Client: The target is [Ribosomal protein bS18]-alanine N-acetyltransferase from Caldimicrobium sp.: MKTKLKEEDIARIAEIEASLFKDKAWSLELIRSELERPENLVIVVKDDFLEVIGYIIIKVILDEAEVLRLGVKKENQGKGIGEGLLMAALDVLRRSGIKKVFLEVSVDNIKAQRLYEKFEFKKVGERPDYYSPGKPAFIMCKILEEGSHVKSRD

The starting design is a 78-residue minibinder: MKILEFNMPLLPPPKYKVTLLYPDEFNDPEVKFRAIIRFFRRVMEERKKDGEYTEEDIKKAEKQFEKELKEELKKEKQ

This is the structural model for those sequences.
């Protein structure tokens, strides 16, 4: 599988990972492998200088999906990129027949939790000590509905 | 896996370049079109807080982007 993302782009994602997630950052090799998986939905954003500033990586299996990563370079945060990435990805998933979306988020990451709650993710479980001793992760789920918004006639 | 790449013509700069990698079964162009337009609108709404844009400016930019994006989605099918 060949991608339009260059090795330099993968290195930029790894730098953002290290800045945001520190000792839990994905390795460059893991990032490369996930970008190359044909079942993944990935959105990458670059600025005017073609440097990566944001990304979302989603694994799709059958009619379910998992948000594996959502990262925005620190100096580009607060500009609607993270919300936009999540909003766009969820819309693609919903309209492509995906029924449920899962993610894991550290109990300490209050900003991410509030973002996911805004998008109607709900806590459905925990993983004890997932990130480090005494720091469990919440498992959150959003149910994607086709809805009953079929236009009705008068 | 399929790939869609496009320029998001935001005003003022910086403009963003977006690469979308997606499974082959997610091949409905309308789905991608709407999702990308929503992304554009979310970023423009955040930039609007700086007071440099009117709602009319955003609508003009959105219409221009819709034309460009439709052309890019046609190229994807070819």
């Amino acid at each position: 599988m060949k991608t339009k993302l260059k090795e330099e782009d993968i290195a930029r994602i790894a730098e953002i990972e290290a800045s945001l997630f520190k000792d839990k950052a994905w390795s460059l090799e893991l990032i490369r492998s996930e970008l190359e998986r044909p079942e993944n939905l990935v959105i990458v954003v670059k600025d005017d200088f073609l440097e990566v500033i944001g990304y979302i990586i989603i694994k799709v299996i059958l009619d379910e999906a998992e948000v594996l990563r959502l990262g925005v370079k620190k100096e580009n945060q607060g500009k609607g990129i993270g919300e936009g990435l999540l909003m766009a990805a969820l819309d693609v998933l919903r309209r492509s027949g995906i029924k449920k979306v899962f993610l894991e988020v550290s109990v300490d990451n209050i900003k991410a939790q509030r973002l996911y709650e805004k998008f109607e993710f709900k806590k459905v479980g925990e993983r004890p000590d997932y990130y480090s001793p005494g720091k469990p992760a919440f498992i959150m789920c959003k149910i994607l509905e086709e809805g009953s918004h079929v236009k009705s006639r008068d | 896996m399929k790939i869609l790449e496009f320029n998001m013509p935001l005003l003022p700069p910086p403009k963003y370049k977006v690469t979308l990698l997606y499974p082959d079964e997610f091949n409905d162009p309308e789905v991608k079109f709407r999702a990308i337009i929503r992304f554009f609108r979310r970023v423009m709404e955040e930039r609007k807080k700086d007071g440099e844009y009117t709602e009319e400016d955003i609508k003009k930019a959105e219409k221009q982007f819709e034309k460009e994006l439709k052309e890019e989605l046609k190229k994807e099918k070819q």

How does it sit?

Consultant: The structures and binding effects here are a model's predictions, presumably reasonable but never measured. The binder's second strand pairs with the target's strand through backbone hydrogen bonds to Val42, Val44, Lys46 and Asp48. Its first helix lies along the target helix spanning Ile81 to Ser96, and binder Phe26, in the connecting loop, rests in a largely hydrophobic patch.

Client: What does the first round, E5Q, L20I, F39Y and R42P, do?

Consultant: It is predicted to weaken binding greatly. Binder Arg42 loses its salt bridge to target Glu83, and proline probably disrupts the helix. Binder Tyr39 brings a hydroxyl into the nonpolar site by target Val45 and Leu85. Either could matter.

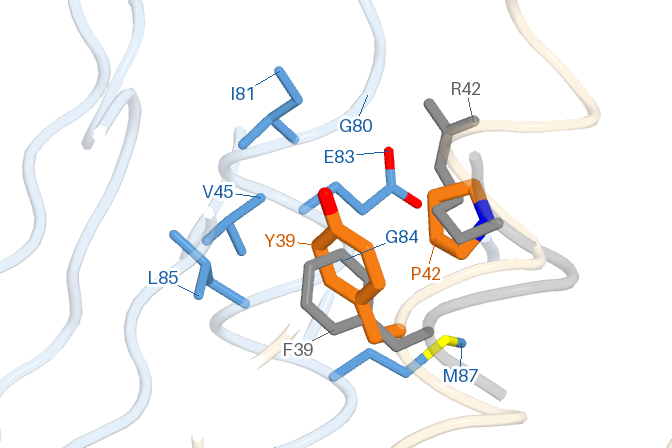
F39Y and R42P near target Val45, Glu83 and Leu85, with old side chains gray, new ones orange and target residues blue. In every panel, a dashed line is a polar contact in that particular model; a bond that most other predictions lack is treated as absent in the text.

Client: And Y16L with Y22R?

Consultant: Predicted binding weakens sharply. Binder Tyr16 spans target Val45, Ile53 and Ile81, whereas the smaller leucine reaches only Val45. Binder position 22 only grazes the target either way, so the missing ring is the likelier cause.

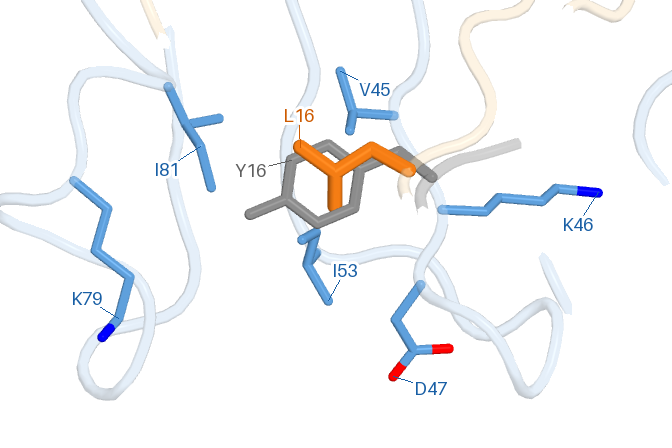
Y16L beside target Val45, Ile53 and Ile81.

Client: What about I3H, P14R, K17P and V31P?

Consultant: These are predicted to weaken binding severely. Binder His3 gives up target Lys2 and Thr3, and binder Pro31 gives up target Val92. Binder Pro17 keeps a backbone bond to target Lys46, but the new prolines may strain both strand and helix.

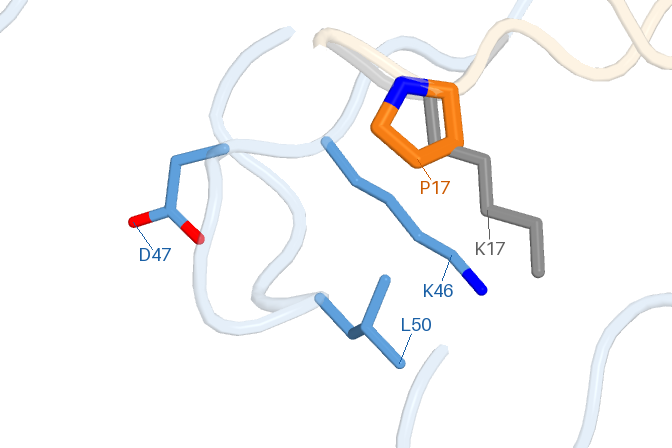
K17P beside target Lys46, Asp47 and Leu50.

Client: Next, F26M and I36M?

Consultant: The pair is predicted to strengthen binding, and becomes the current lead. Binder Met26 keeps the loop's hold on target Val60, Ser96 and Ile98 but releases Val92 and Leu93. Binder Met36 brushes target Ile43 and Ala88, where isoleucine had no steady contact. Flexible methionines may fit more comfortably, though the contacts don't clearly explain the gain.

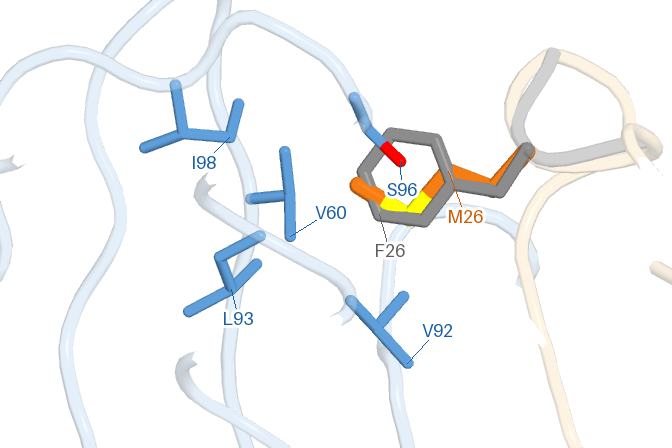
F26M among target Val60, Val92, Leu93, Ser96 and Ile98.

Client: On that lead, Y16H, L21P, V43I and E46D?

Consultant: Binding is predicted to weaken drastically, with no reliable placement of the binder. Binder Leu21 normally pairs its backbone with target Val42, and proline lacks an amide hydrogen for strand pairing. Histidine may also be a poor substitute for binder Tyr16 on its hydrophobic patch.

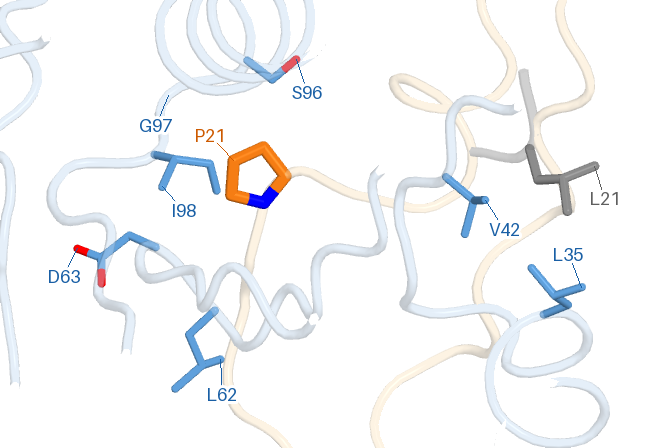
L21P laid onto the earlier design's pose, near target Leu35 and Val42.

Client: How do P14H, T19A, V31I and R38Y fare?

Consultant: They are predicted to weaken binding considerably. Binder Ala19 keeps the backbone bond to target Val44 but no longer reaches Leu5. The other swapped positions keep their partners, so the contacts hardly explain so large a drop.

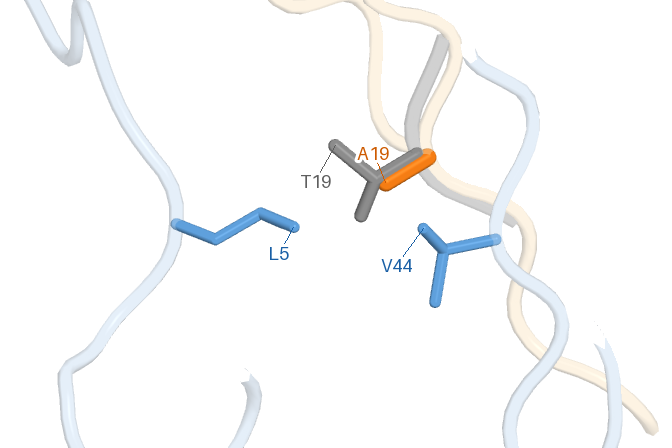
T19A beside target Leu5 and Val44.

Client: E5R and L21G?

Consultant: The prediction is much weaker binding. Binder Gly21 retains the backbone bond but has no side chain to lay against target Leu35 and Val42, and may loosen the strand. Binder position 5 also leaves target Lys4, perhaps because arginine is repelled.

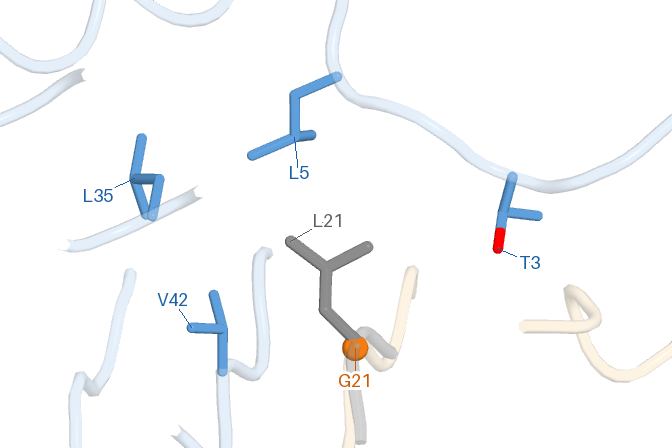
L21G near target Leu35 and Val42.

Client: What of L21W and A35S?

Consultant: Together they are predicted to weaken binding. Binder Trp21 covers target Leu5, Val42 and Val44 but leaves Leu35, while binder Thr19 loses Leu5, possibly crowded out. Binder Ser35 puts a polar group against target Ala88, which may also cost something.

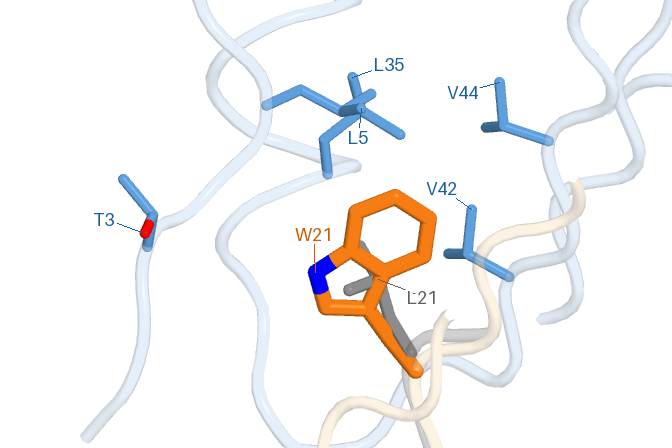
L21W among target Leu5, Leu35, Val42 and Val44.

Client: Then K17Q, V18L, L20Y and V43Y?

Consultant: Modelled binding weakens markedly. Binder Gln17 and Tyr20 keep the old contacts, while binder Leu18 settles on target Val45 and binder Tyr43 on target Ile81. The added bulk might nudge the helix, since binder Phe39 loses target Ala88, but the cause is unclear.

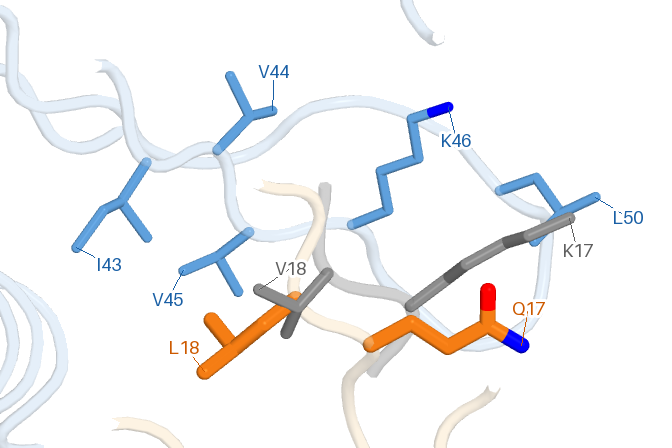
K17Q and V18L along target Ile43, Val44, Val45 and Lys46.

Client: And K17I, Y22A, R42N and E46R?

Consultant: This set is predicted to weaken binding. Binder Asn42 and Arg46 gain hydrogen bonds to the backbone of target Gly80 and Gly78, respectively. Those apparently don't offset the losses, which include the salt bridge to target Glu83 and strand pairing at target Asp48.

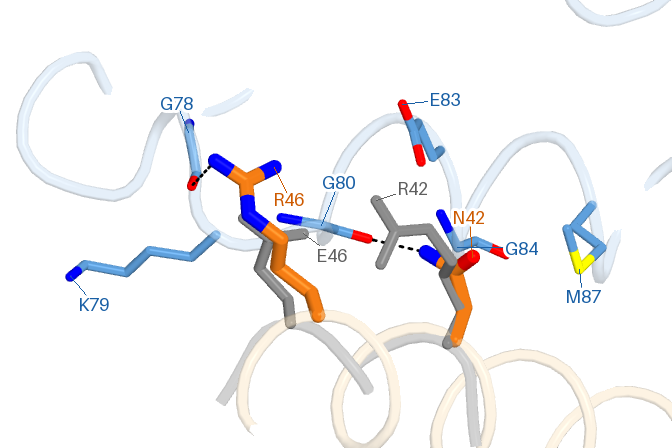
R42N and E46R near target Gly78, Gly80 and Glu83.

Client: What happens with K17E, A35F, M36W and V43E?

Consultant: Predicted binding weakens enormously, and the model cannot place the binder with confidence. Binder positions 35 and 36 face target Ala88, where large rings may not fit. Binder Glu17 would also bring negative charge near target Asp47.

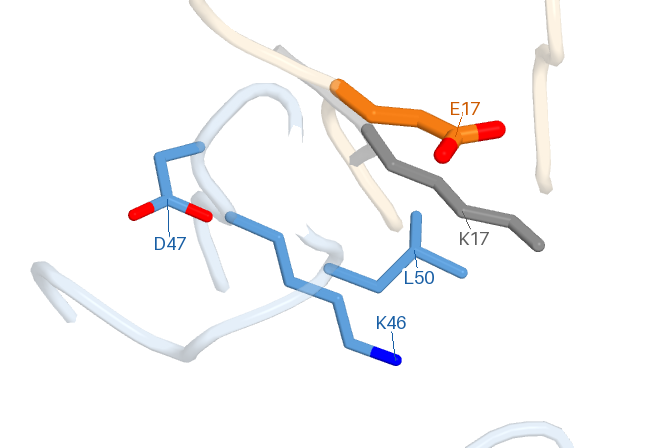
K17E beside target Lys46, Asp47 and Leu50.

Client: K15V, L20K, P23M and F39Y?

Consultant: They are predicted to weaken binding heavily, leaving no dependable pose. Binder Lys20 would put a charge against hydrophobic target Ile43, and binder Tyr39 a hydroxyl near target Val45 and Leu85. Both are plausible liabilities.

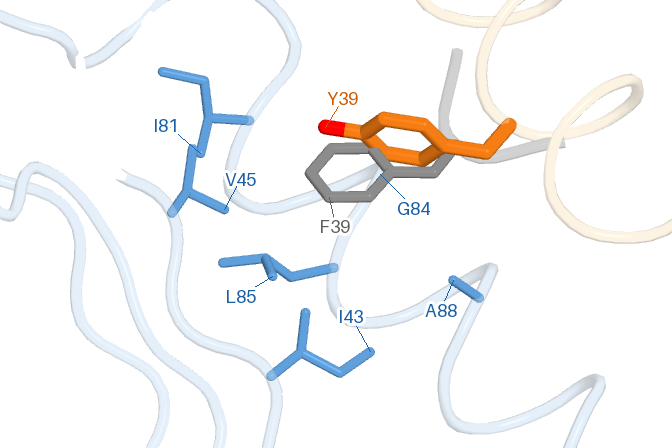
F39Y laid onto the earlier design's pose, near target Ile43, Val45 and Leu85.

Client: What about R34K and R42E?

Consultant: Expected binding weakens plainly. Binder Glu42 turns the salt bridge with target Glu83 into a meeting of like charges and loses target Met87. Binder Lys34 sits against target Arg95, another like-charge pairing, so both may contribute.

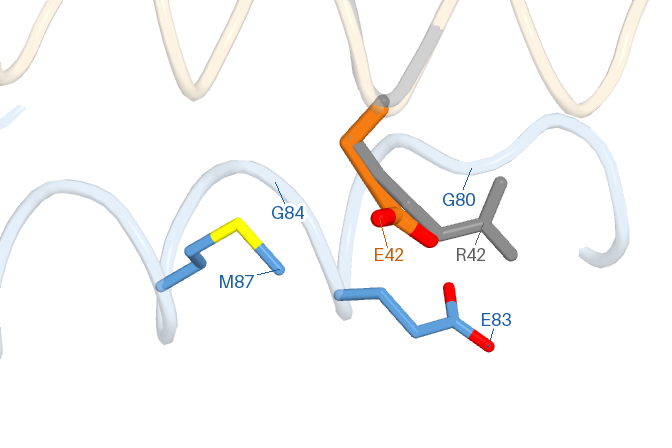
R42E beside target Glu83, Gly84 and Met87.

Client: And K17Q with F39Y?

Consultant: That is predicted to weaken binding greatly, with no trustworthy pose. Binder Phe39 fills the site by target Val45, Gly84, Leu85 and Ala88, which may have no room or partner for a hydroxyl. Every Tyr39 variant so far fares badly, but so does the other Gln17 variant, so the blame stays uncertain.

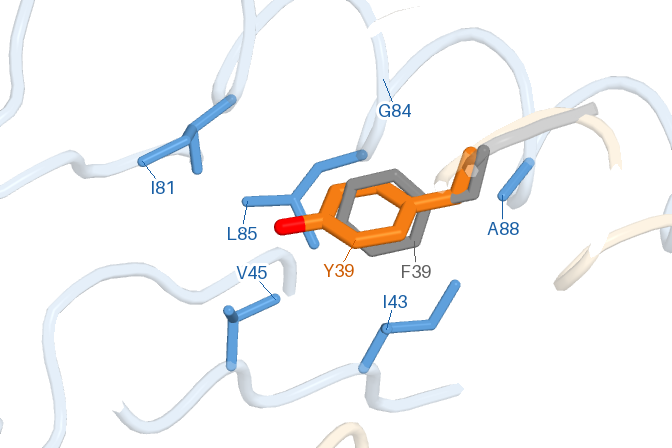
F39Y among target Val45, Gly84, Leu85 and Ala88.

Client: How about K15T and R38F?

Consultant: Predicted binding is essentially unchanged. Binder Thr15 trades backbone pairing with target Asp48 for a side-chain hydrogen bond. Binder Phe38 lies on target Met87 and Asp91 as arginine does, suggesting that spot needs no positive charge. The current lead stays.

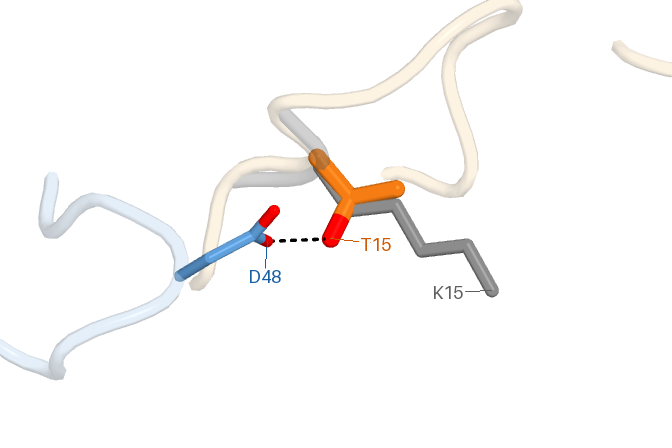
K15T beside target Asp48.

Client: Next, I3V, P14Q, L21Q and E46Q?

Consultant: These are predicted to strengthen binding, and all carry into the current lead. Binder Gln21 keeps its pairing with target Val42 and adds hydrogen bonds to target Thr3 and the backbone of Leu35, which leucine's side chain cannot make. Binder Val3 releases target Thr3, perhaps making room, while binder Gln14 and Gln46 keep the old contacts. Gln21 is an attractive explanation, but it never appears alone.

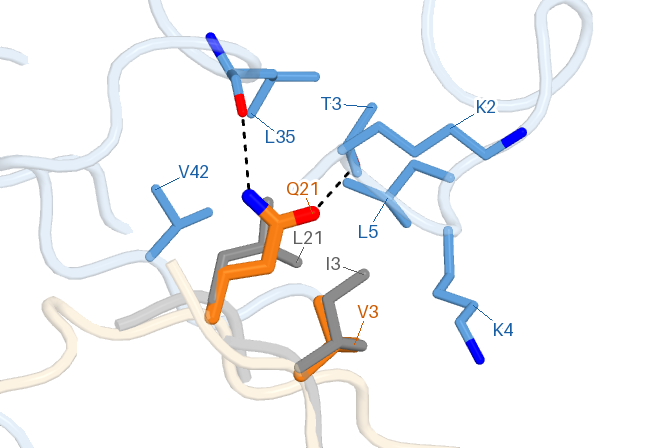
L21Q and I3V near target Thr3, Lys4, Leu35 and Val42.

Client: From there, K17L and M44N?

Consultant: The pair is predicted to weaken binding steeply. Binder Leu17 keeps its contacts and adds packing against target Lys46, and binder position 44 has no steady target contact either way. Binder Phe39 slips off target Ile81, but the contacts explain little.

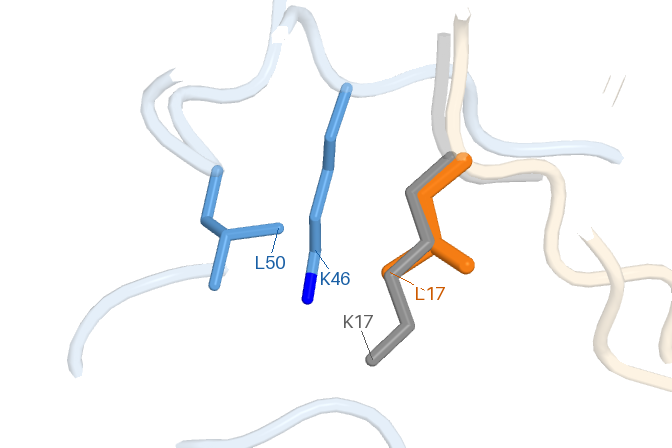
K17L beside target Lys46 and Leu50.

Client: And K17L with K75R?

Consultant: Predicted binding holds about level, so the current lead stands. Binder Leu17 again lies against target Lys46, and binder Arg75 has no steady target contact. Leucine therefore seems tolerated, which points to M44N in the previous round, perhaps because asparagine destabilizes the binder's helix.

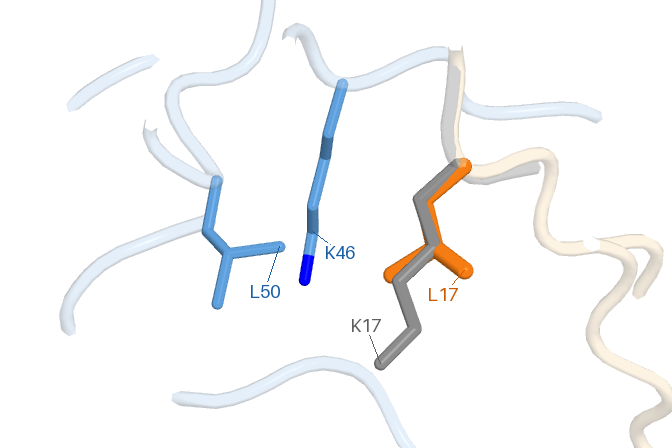
K17L near target Lys46 and Leu50.

Client: What do L20M and R38K do?

Consultant: They leave predicted binding much the same. Binder Met20 exchanges target Ile43 for Leu41 and Val92. Binder Lys38 forms a salt bridge with target Asp91 but also approaches the like charge of Arg94, so gains and losses may cancel.

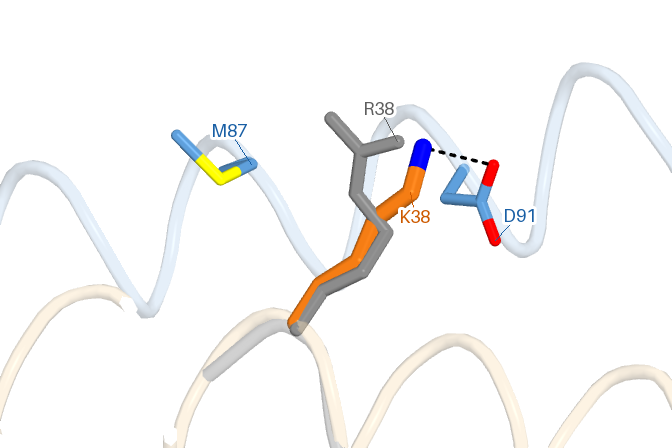
R38K beside target Met87 and Asp91.

Client: Which design is best overall?

Consultant: The lead from round sixteen, carrying I3V, P14Q, L21Q, F26M, I36M and E46Q. It has a confidently modelled interface and is predicted to bind far more strongly than the start: MKVLEFNMPLLPPQKYKVTLQYPDEMNDPEVKFRAMIRFFRRVMEQRKKDGEYTEEDIKKAEKQFEKELKEELKKEKQ

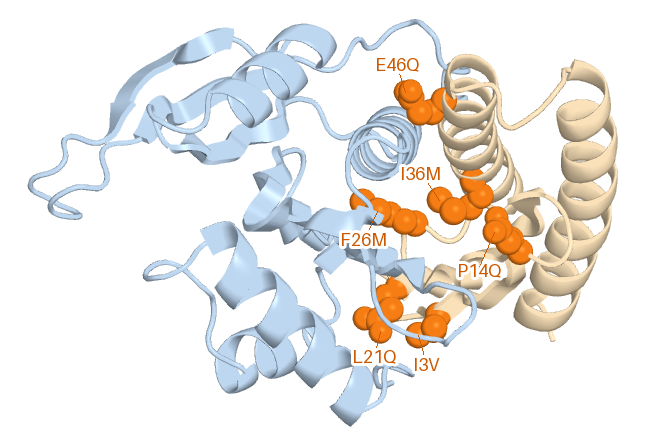
The whole final complex, with the target pale blue, the binder pale orange and side chains that differ from the start as orange spheres.

Client: So what does this target want from a binder?

Consultant: The predictions favor a strand paired along target Val42 to Lys46, with a helix packed alongside. On the binder's strand, they favor Tyr16 over target Val45, Ile53 and Ile81, Thr19 against target Leu5, a hydrophobic residue at 20, and Gln21 hydrogen bonding to target Thr3 and Leu35. In its loop and helix, they favor Met26 by target Val60 and Ile98, small Ala35 facing target Ala88, Phe39 by target Leu85, and Arg42 opposite target Glu83. Binder positions 15 and 38 appear more forgiving.

They disfavor new prolines in the strand or helix, glycine or tryptophan at 21, tyrosine at 39, large rings at 35 and 36, acid at 42 and asparagine at 44. Because the swaps come in groups, each of these preferences is an inference.